# Shaping a minibinder for the terminase small subunit

The binder covers a largely acidic surface of the terminase small subunit, made of two helices and the loop between them, with hydrophobic side chains scattered among the charges. It also reaches the tryptophan at the target's C-terminus.

Target sequence: MNDVQGWVEAEHIQSEPVTGRMRAHVLEAIEAADHLEITDDAAVELALQLAEIIDNARDSGDPAAFEKTSFGPMPTLHKVLTSLGLNPEGRQKLNLDSGEDNDEW

The starting binder has 70 residues, forming two helices joined by a loop: NIIERLKERIRTVIRMLMMMLEEVREEAREIIRSGRAGRESQEEIMRRRRIKRALRRRIRILKRLIRALA

The predicted pose of the binder on its target:
């Protein structure tokens, strides 16, 4: 390994900087969705906030903090994503691929 | 006839709105592609949602108007 590679691997020993990964996935789902209404804004903000909590715990370098997210933030985020139709279960429950926008105009 | 000309003018507006909507979607895809999605502020995300929602609403209204003119 050259010096650049050694520097990167030394940072891995302390903690790999993987910031915002859960929040990035939630944003991707929100941006891909065309069915969300203004009345969904509170749930959307909640999903982003929960994702940030999970990301901060992972990025803290404290495994116990990250593991604790399995007892609240993670299951709650799953429920919010499902209710918004932003995961496979949610999309099926909301019947989002019905093709209702196939009207000729 | 006059009705068909009105419909075509409305279709032109719909196409323009759809182009604007696609531009906003592409902007979001670039943020995601560049790895900045986790750091984008909640205010910016919600603003983009409001813009997309307004565009979709206007498109929906105009499509209903065309159907009513048929």

All structures and outcomes here come from computer prediction, and none has been confirmed by experiment. Each round changes the parent, the best design so far, and is judged against it. Changes always refer to binder residues, and target residues are marked as such.

## The acidic face and the binder's loop

### Round 1

Problem: Arg48 and Arg56, in the binder's second helix, form salt bridges with target Glu31 and Asp34, respectively. Is Arg48Asp + Arg56Met a predicted improvement or regression in binding?

Solution: A regression. The variant has no reliable placement on the target. Removing two positive charges and setting an acid beside a glutamate probably spoils the charge match.

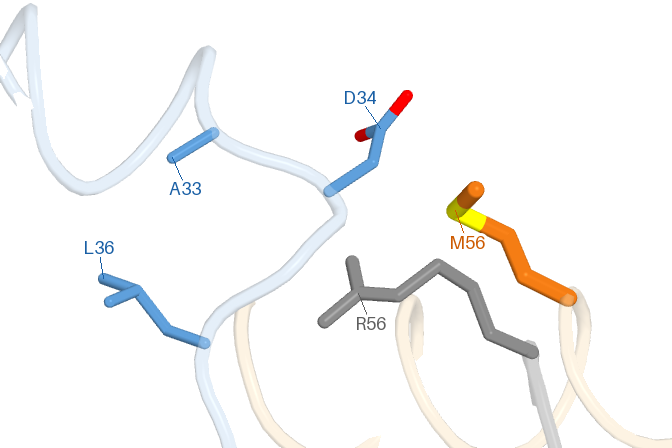
Binder change Arg56Met near target Ala33, Asp34 and Leu36, with the old side chain gray, the new one orange and target residues blue. The close-ups each come from a single predicted structure, whose polar contacts are dashed; the discussion ignores those that don't recur across predictions.

### Round 2

Problem: Ile32, in the first helix, rests against target Glu28, while loop residue Arg39 grazes target Arg23. Is Ile32Arg + Arg39Tyr a good or bad idea for binding?

Solution: A bad idea; predicted binding drops. The docking becomes uncertain, leaving no dependable contacts to explain why.

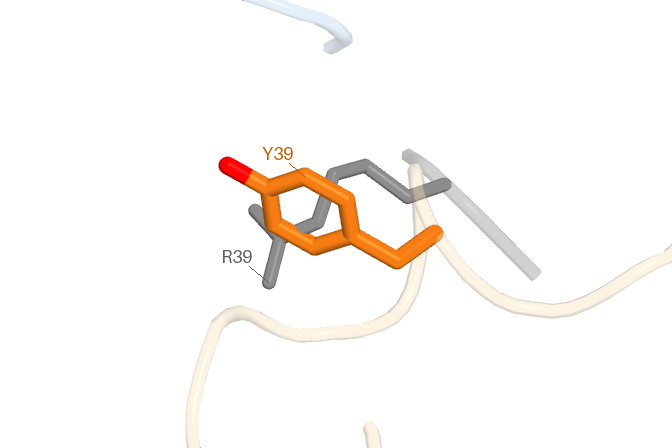
Binder change Arg39Tyr, overlaid on the parent's pose, with no target residue near enough to draw.

### Round 3

Problem: In the first helix, Arg11 lies against target Trp105 and hydrogen-bonds to its backbone, and Arg25 pairs with target Asp34. Does binding survive Arg11Tyr + Arg25His intact?

Solution: No, it is predicted to weaken greatly, and no trustworthy pose emerges. Tyrosine and mostly neutral histidine may be poor substitutes for long, positive side chains facing an acidic target.

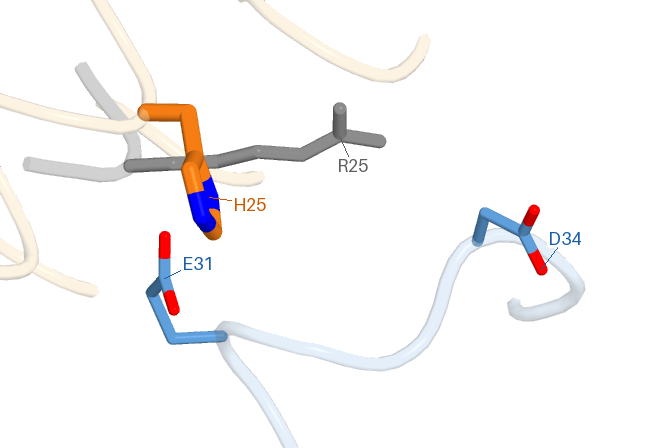
Binder change Arg25His beside target Glu31 and Asp34.

## Along the second helix and its surroundings

### Round 4

Problem: Gln42 touches target Glu45 and Leu48. Arg53 lies against target Glu37 and Ile38 and forms a salt bridge with target Asp41. Does Gln42Leu + Arg53Ile improve or worsen predicted binding?

Solution: It brings a large improvement, and this variant becomes the parent. Leu42 retains the target Glu45 contact, and Ile53 still meets target Glu37 and Ile38. Binder Arg50 now pairs with target Asp41 and touches target Ile38. The pair plausibly adds hydrophobic surface while a neighbor takes over the salt bridge.

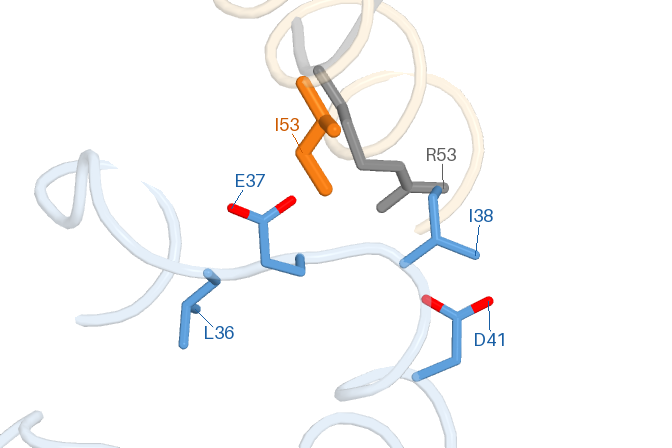
Binder change Arg53Ile among target Leu36, Glu37, Ile38 and Asp41.

### Round 5

Problem: Ala28, in the first helix, touches target Glu31. Arg49 contacts target Val44, pairs with target Asp41 and hydrogen-bonds to the backbone of target Glu37. Is Ala28Gly + Arg49Leu good or bad for binding?

Solution: Neither; predicted binding holds steady, and the parent stays. Gly28 hardly reaches target Glu31, while Leu49 nestles against target Ile30, Leu36 and Val44. Hydrophobic packing may offset the lost polar bonds.

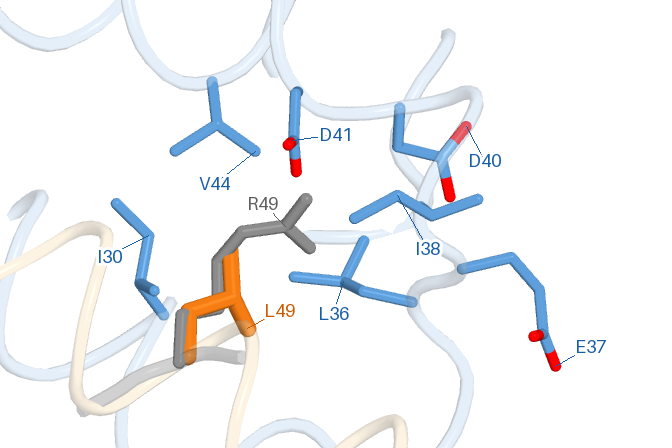
Binder change Arg49Leu with target Ile30, Leu36, Glu37, Asp41 and Val44.

### Round 6

Problem: Ile31 and Glu44, one in each binder helix, have no steady target contact, and Arg67 only brushes target Glu104. Does binding withstand Ile31Val + Glu44Asn + Arg67Lys?

Solution: Yes, and it is predicted to improve, so all three carry forward. Val31 grazes target Leu27, Asn44 stays clear, and Lys67 still brushes target Glu104. The contacts do not explain the gain, though shedding a negative charge could suit this acidic target.

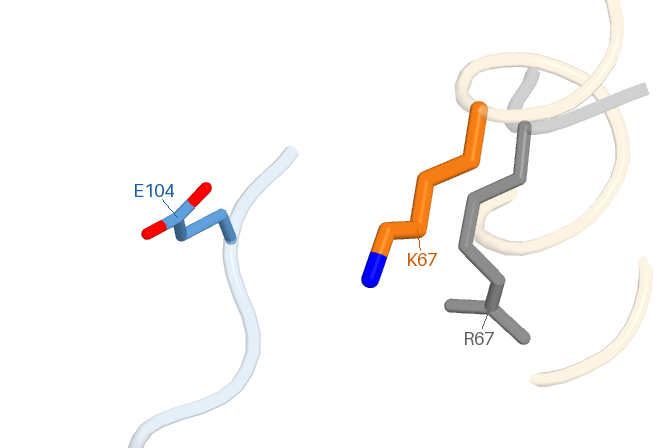
Binder change Arg67Lys near target Glu104.

### Round 7

Problem: Loop residue Ser41 skims target Arg23, and Arg49 still contacts target Glu37, Asp41 and Val44. Is Ser41Pro + Arg49Leu a step forward or back in predicted binding?

Solution: A step forward, giving a new parent. Pro41 remains peripheral, and Leu49 packs against target Leu36 and Val44. Proline may stiffen the turn into the second helix while leucine suits the hydrophobic patch. Since Arg49Leu was part of a neutral pair earlier, it cannot be credited alone.

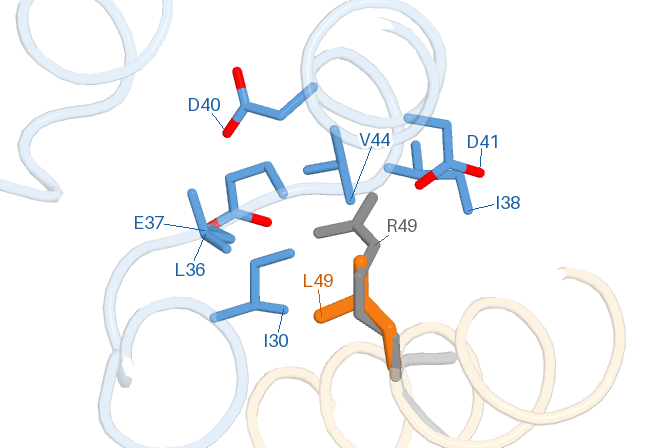
Binder change Arg49Leu facing target Ile30, Leu36, Asp41 and Val44.

## Across the target's two helices and out to its tail

### Round 8

Problem: Ala28 rests on target Glu31, and Ile66, near the binder's end, now lacks a steady contact. Is Ala28Gly + Ile66Val a good or bad idea?

Solution: Neither, really; predicted binding is level, and the parent is kept. Gly28 largely lets go of target Glu31, binder Ile32 picks up that contact, and Val66 reaches target Trp105. Binder Arg56 loses its salt bridge to target Asp34. These small shifts seem to cancel.

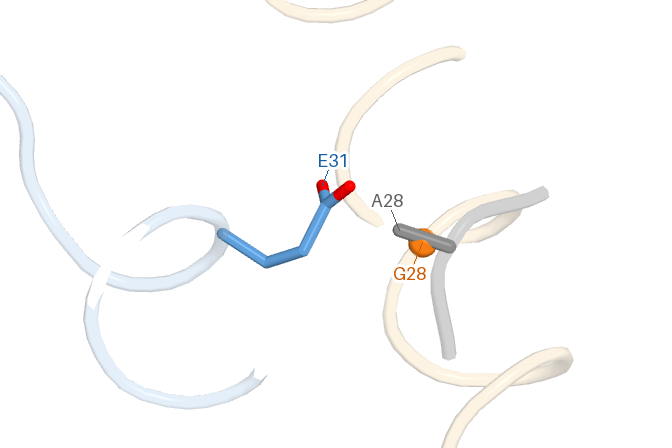
Binder change Ala28Gly beside target Glu31.

### Round 9

Problem: Arg48 packs and pairs with target Glu31. Arg56 does likewise with target Asp34 and hydrogen-bonds to the backbone of target Asp34 and Leu36. Does binding survive Arg48Tyr + Arg56Lys?

Solution: No, it is predicted to weaken sharply. Lys56 keeps the salt bridge, but its backbone bond shifts to target Ala33. Tyr48 finds no steady partner, and binder Lys52 also loses its bridge to target Glu31. Disruption around that glutamate is a likely cause, despite a new bridge from binder Arg29.

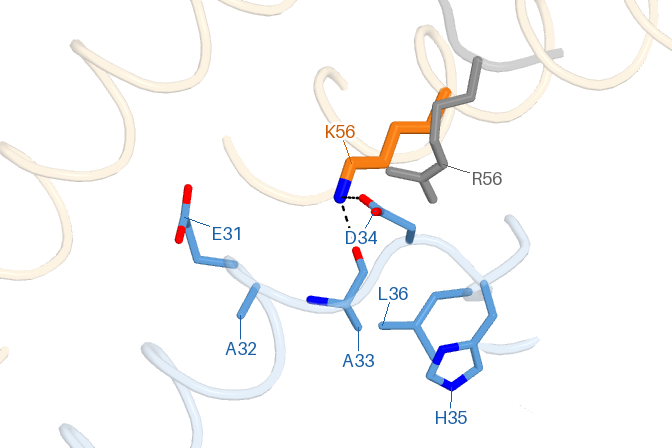
Binder change Arg56Lys along target Ala33, Asp34, His35 and Leu36.

### Round 10

Problem: Loop residue Glu40 hydrogen-bonds through its backbone to target Arg23, and Lys63, in the second helix, lies against target Trp105. Is Glu40Gln + Lys63Gln a predicted improvement or regression?

Solution: A regression. Gln40 preserves the bond and adds contact with target Leu27, but Gln63 and binder Arg11 both lose target Trp105. A looser hold on the tail may be responsible.

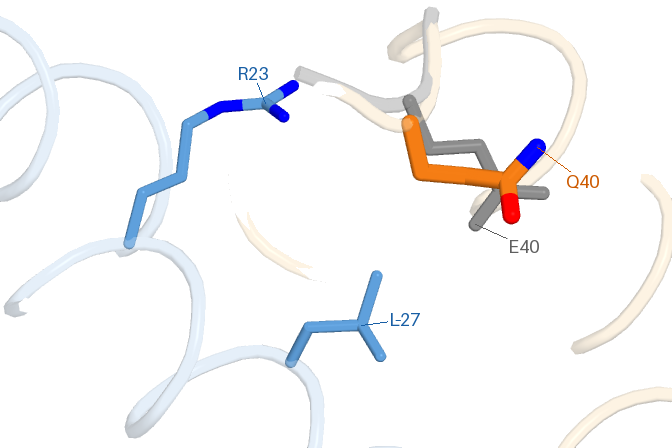
Binder change Glu40Gln near target Arg23 and Leu27.

### Round 11

Problem: Early in the second helix, Leu42 touches target Glu45, and Ile45 packs against target Leu27 and Leu48. Is Leu42Thr + Ile45Lys good or bad for binding?

Solution: Bad; predicted binding falls steeply, and the binder has no dependable pose. Placing a charge against two leucines is probably costly, and threonine offers less hydrophobic surface than leucine.

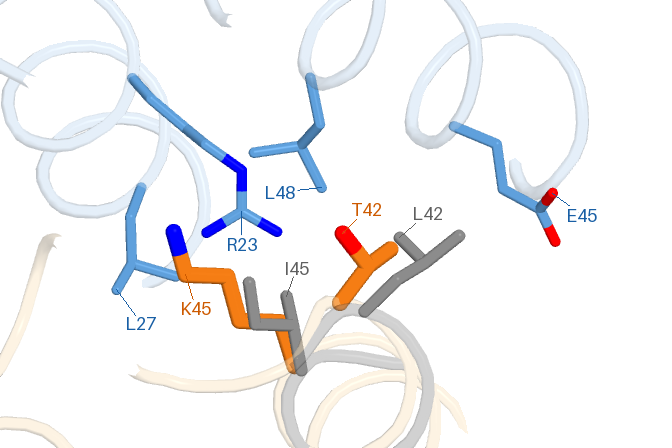
Binder changes Leu42Thr + Ile45Lys, overlaid on the parent's pose, with target Arg23, Leu27, Glu45 and Leu48.

### Round 12

Problem: Pro41 just brushes target Arg23, and Arg48 pairs with target Glu31. Does binding come through Pro41Ala + Arg48Lys intact?

Solution: No, the predicted loss is large. Neither new residue holds a steady contact, and binder Arg25 swaps target Asp34 for target Glu31. Charge alone may not replace arginine's reach and broad, flat tip, although losing proline could also matter.

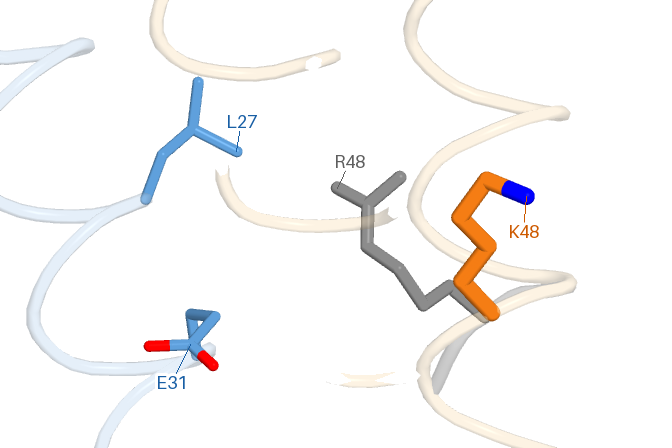
Binder change Arg48Lys near target Leu27 and Glu31.

### Round 13

Problem: Val31 grazes target Leu27, while Arg50 touches target Ile38 and pairs with target Asp41. Does Val31Asn + Arg50Gln raise or lower predicted binding?

Solution: It lowers it greatly. Gln50 keeps both partners but trades the salt bridge for a hydrogen bond, and Asn31 makes no steady contact. The missing charge may matter, as may asparagine's poor fit in helices.

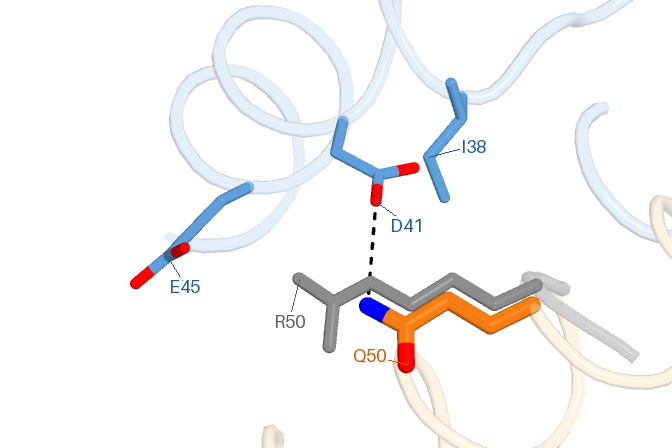
Binder change Arg50Gln with target Ile38, Asp41 and Glu45.

### Round 14

Problem: Met18, in the first helix, packs against target Trp105, and Ile45 against target Leu27 and Leu48. Is Met18Tyr + Ile45Met a good or bad idea?

Solution: A bad one; predicted binding drops heavily. Both keep their partners, and Met45 also reaches target Arg23, so the contacts explain little. Either new side chain may be the wrong shape.

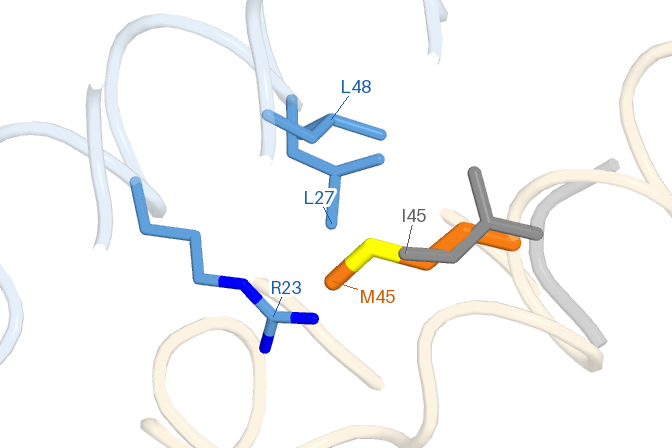
Binder change Ile45Met among target Arg23, Leu27 and Leu48.

## Around target Glu31 and the adjoining loop

### Round 15

Problem: Ala28 touches target Glu31, and Lys67 has no steady partner. Does binding survive Ala28Pro + Lys67Ala intact?

Solution: No, it is predicted to weaken. Pro28 keeps the contact and Ala67 makes none, while binder Arg48 stops packing against target Glu31. Proline lacks the backbone hydrogen that a helix needs, so it may distort the first helix.

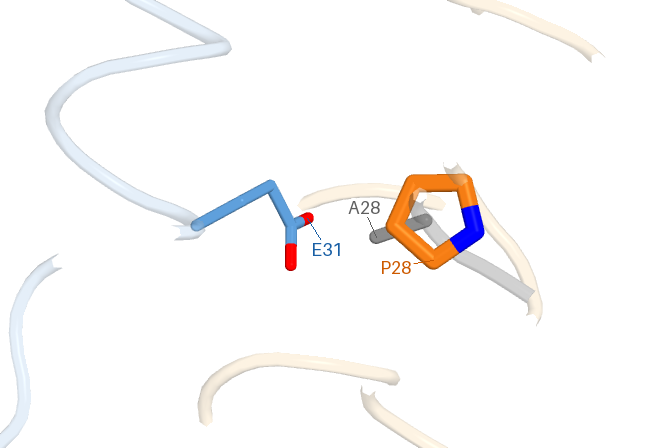
Binder change Ala28Pro beside target Glu31.

### Round 16

Problem: Ala28 and Arg48 both meet target Glu31, the arginine through a salt bridge. Is Ala28Val + Arg48Gln a predicted improvement or regression?

Solution: A large regression. Val28 maintains contact, but Gln48 does not, and binder Arg25 loses its bridge to target Asp34. Losing Arg48 is again a plausible cause, though valine's bulk may contribute.

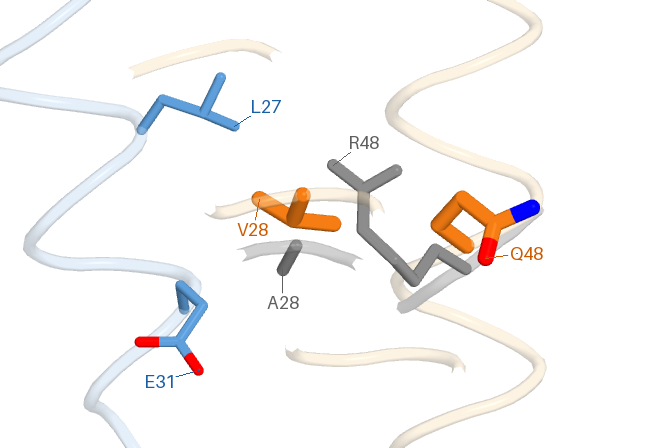
Binder changes Ala28Val + Arg48Gln near target Leu27 and Glu31.

### Round 17

Problem: Pro41 skims target Arg23, Arg50 pairs with target Asp41, and Arg56 grips the target's loop at Asp34 and Leu36. Is Pro41Asp + Arg50Ala + Arg56His good or bad for binding?

Solution: Bad; predicted binding falls sharply. Binder Asp41 and Ala50 scarcely touch the target, and His56 offers target Asp34 a hydrogen bond in place of a salt bridge. Binder Lys52 loses its bridge too. Removing two positive charges and adding a negative one likely ill suits this surface.

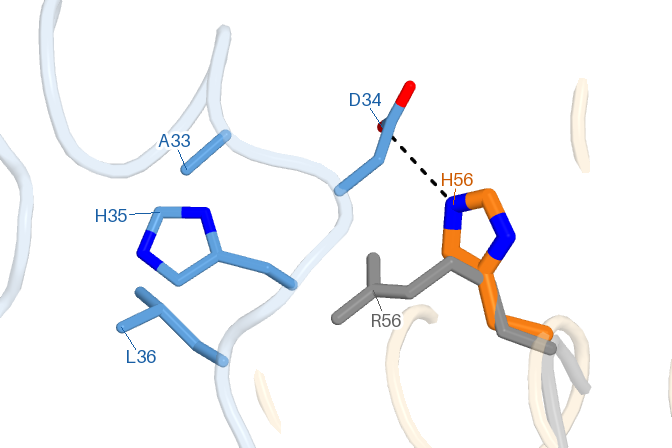
Binder change Arg56His along target Ala33, Asp34, His35 and Leu36.

### Round 18

Problem: Ala28 rests on target Glu31, while Lys52 pairs with that glutamate and hydrogen-bonds to its backbone. Does binding survive Ala28Gly + Lys52Arg?

Solution: Yes, it is predicted to be about unchanged, and the parent stays. Gly28 again makes only faint contact. Arg52 keeps the salt bridge and bonds to the backbone of target Ile30, suggesting that either positive side chain can serve here.

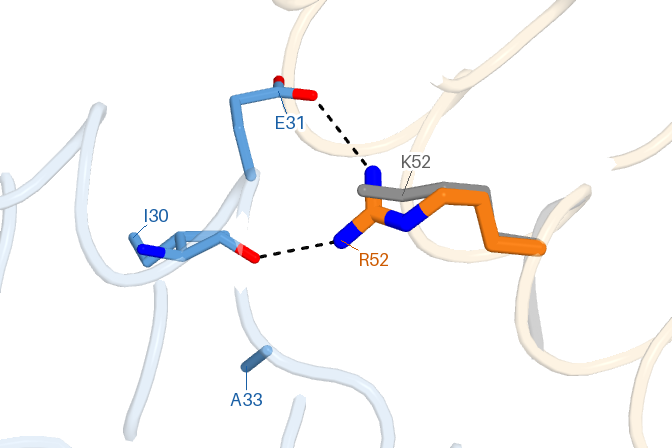
Binder change Lys52Arg with target Ile30, Glu31 and Ala33.

## The whole interface

The best design comes from round 7 and carries Ile31Val + Ser41Pro + Gln42Leu + Glu44Asn + Arg49Leu + Arg53Ile + Arg67Lys. Its interface is confidently modelled, and its predicted binding is far better than the starting binder's.

Final sequence: NIIERLKERIRTVIRMLMMMLEEVREEAREVIRSGRAGREPLENIMRRLRIKIALRRRIRILKRLIKALA

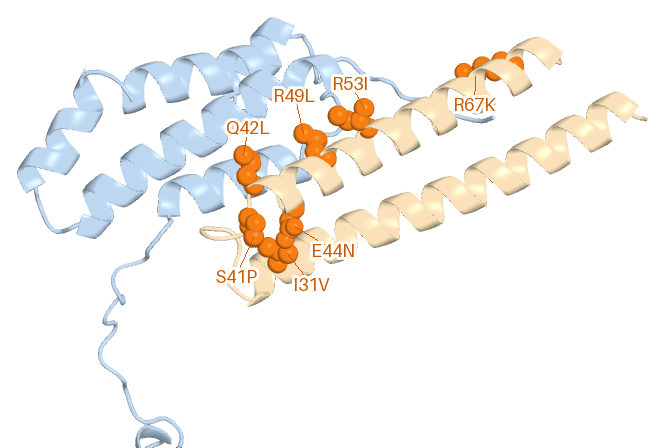
The final complex, with the target pale blue, the binder pale orange and side chains that differ from the start shown as orange spheres.

The predictions favor a hydrophobic strip on the binder's second helix, bordered by positive charges, although changes always came in groups and individual roles remain inferences. The strip uses binder Ile45 against target Leu27 and Leu48, binder Leu49 against target Leu36 and Val44, and binder Leu42, Met46 and Ile53 alongside.

At the border, the favored pairings are binder Arg48 and Lys52 (or arginine) with target Glu31, binder Arg50 with target Asp41, and binder Arg25 and Arg56 with target Asp34. Every variant replacing Arg48 fares worse, even with lysine, whereas Arg56's salt bridge can lapse without evident cost. Binder Arg11, Ile14, Met18 and Lys63 cradle target Trp105 with long or hydrophobic side chains.

The predictions also favor alanine or glycine at binder position 28 and accommodate proline at binder position 41. They argue against proline within the first helix, a charge at binder position 45, and removing the arginines at binder positions 48 and 50.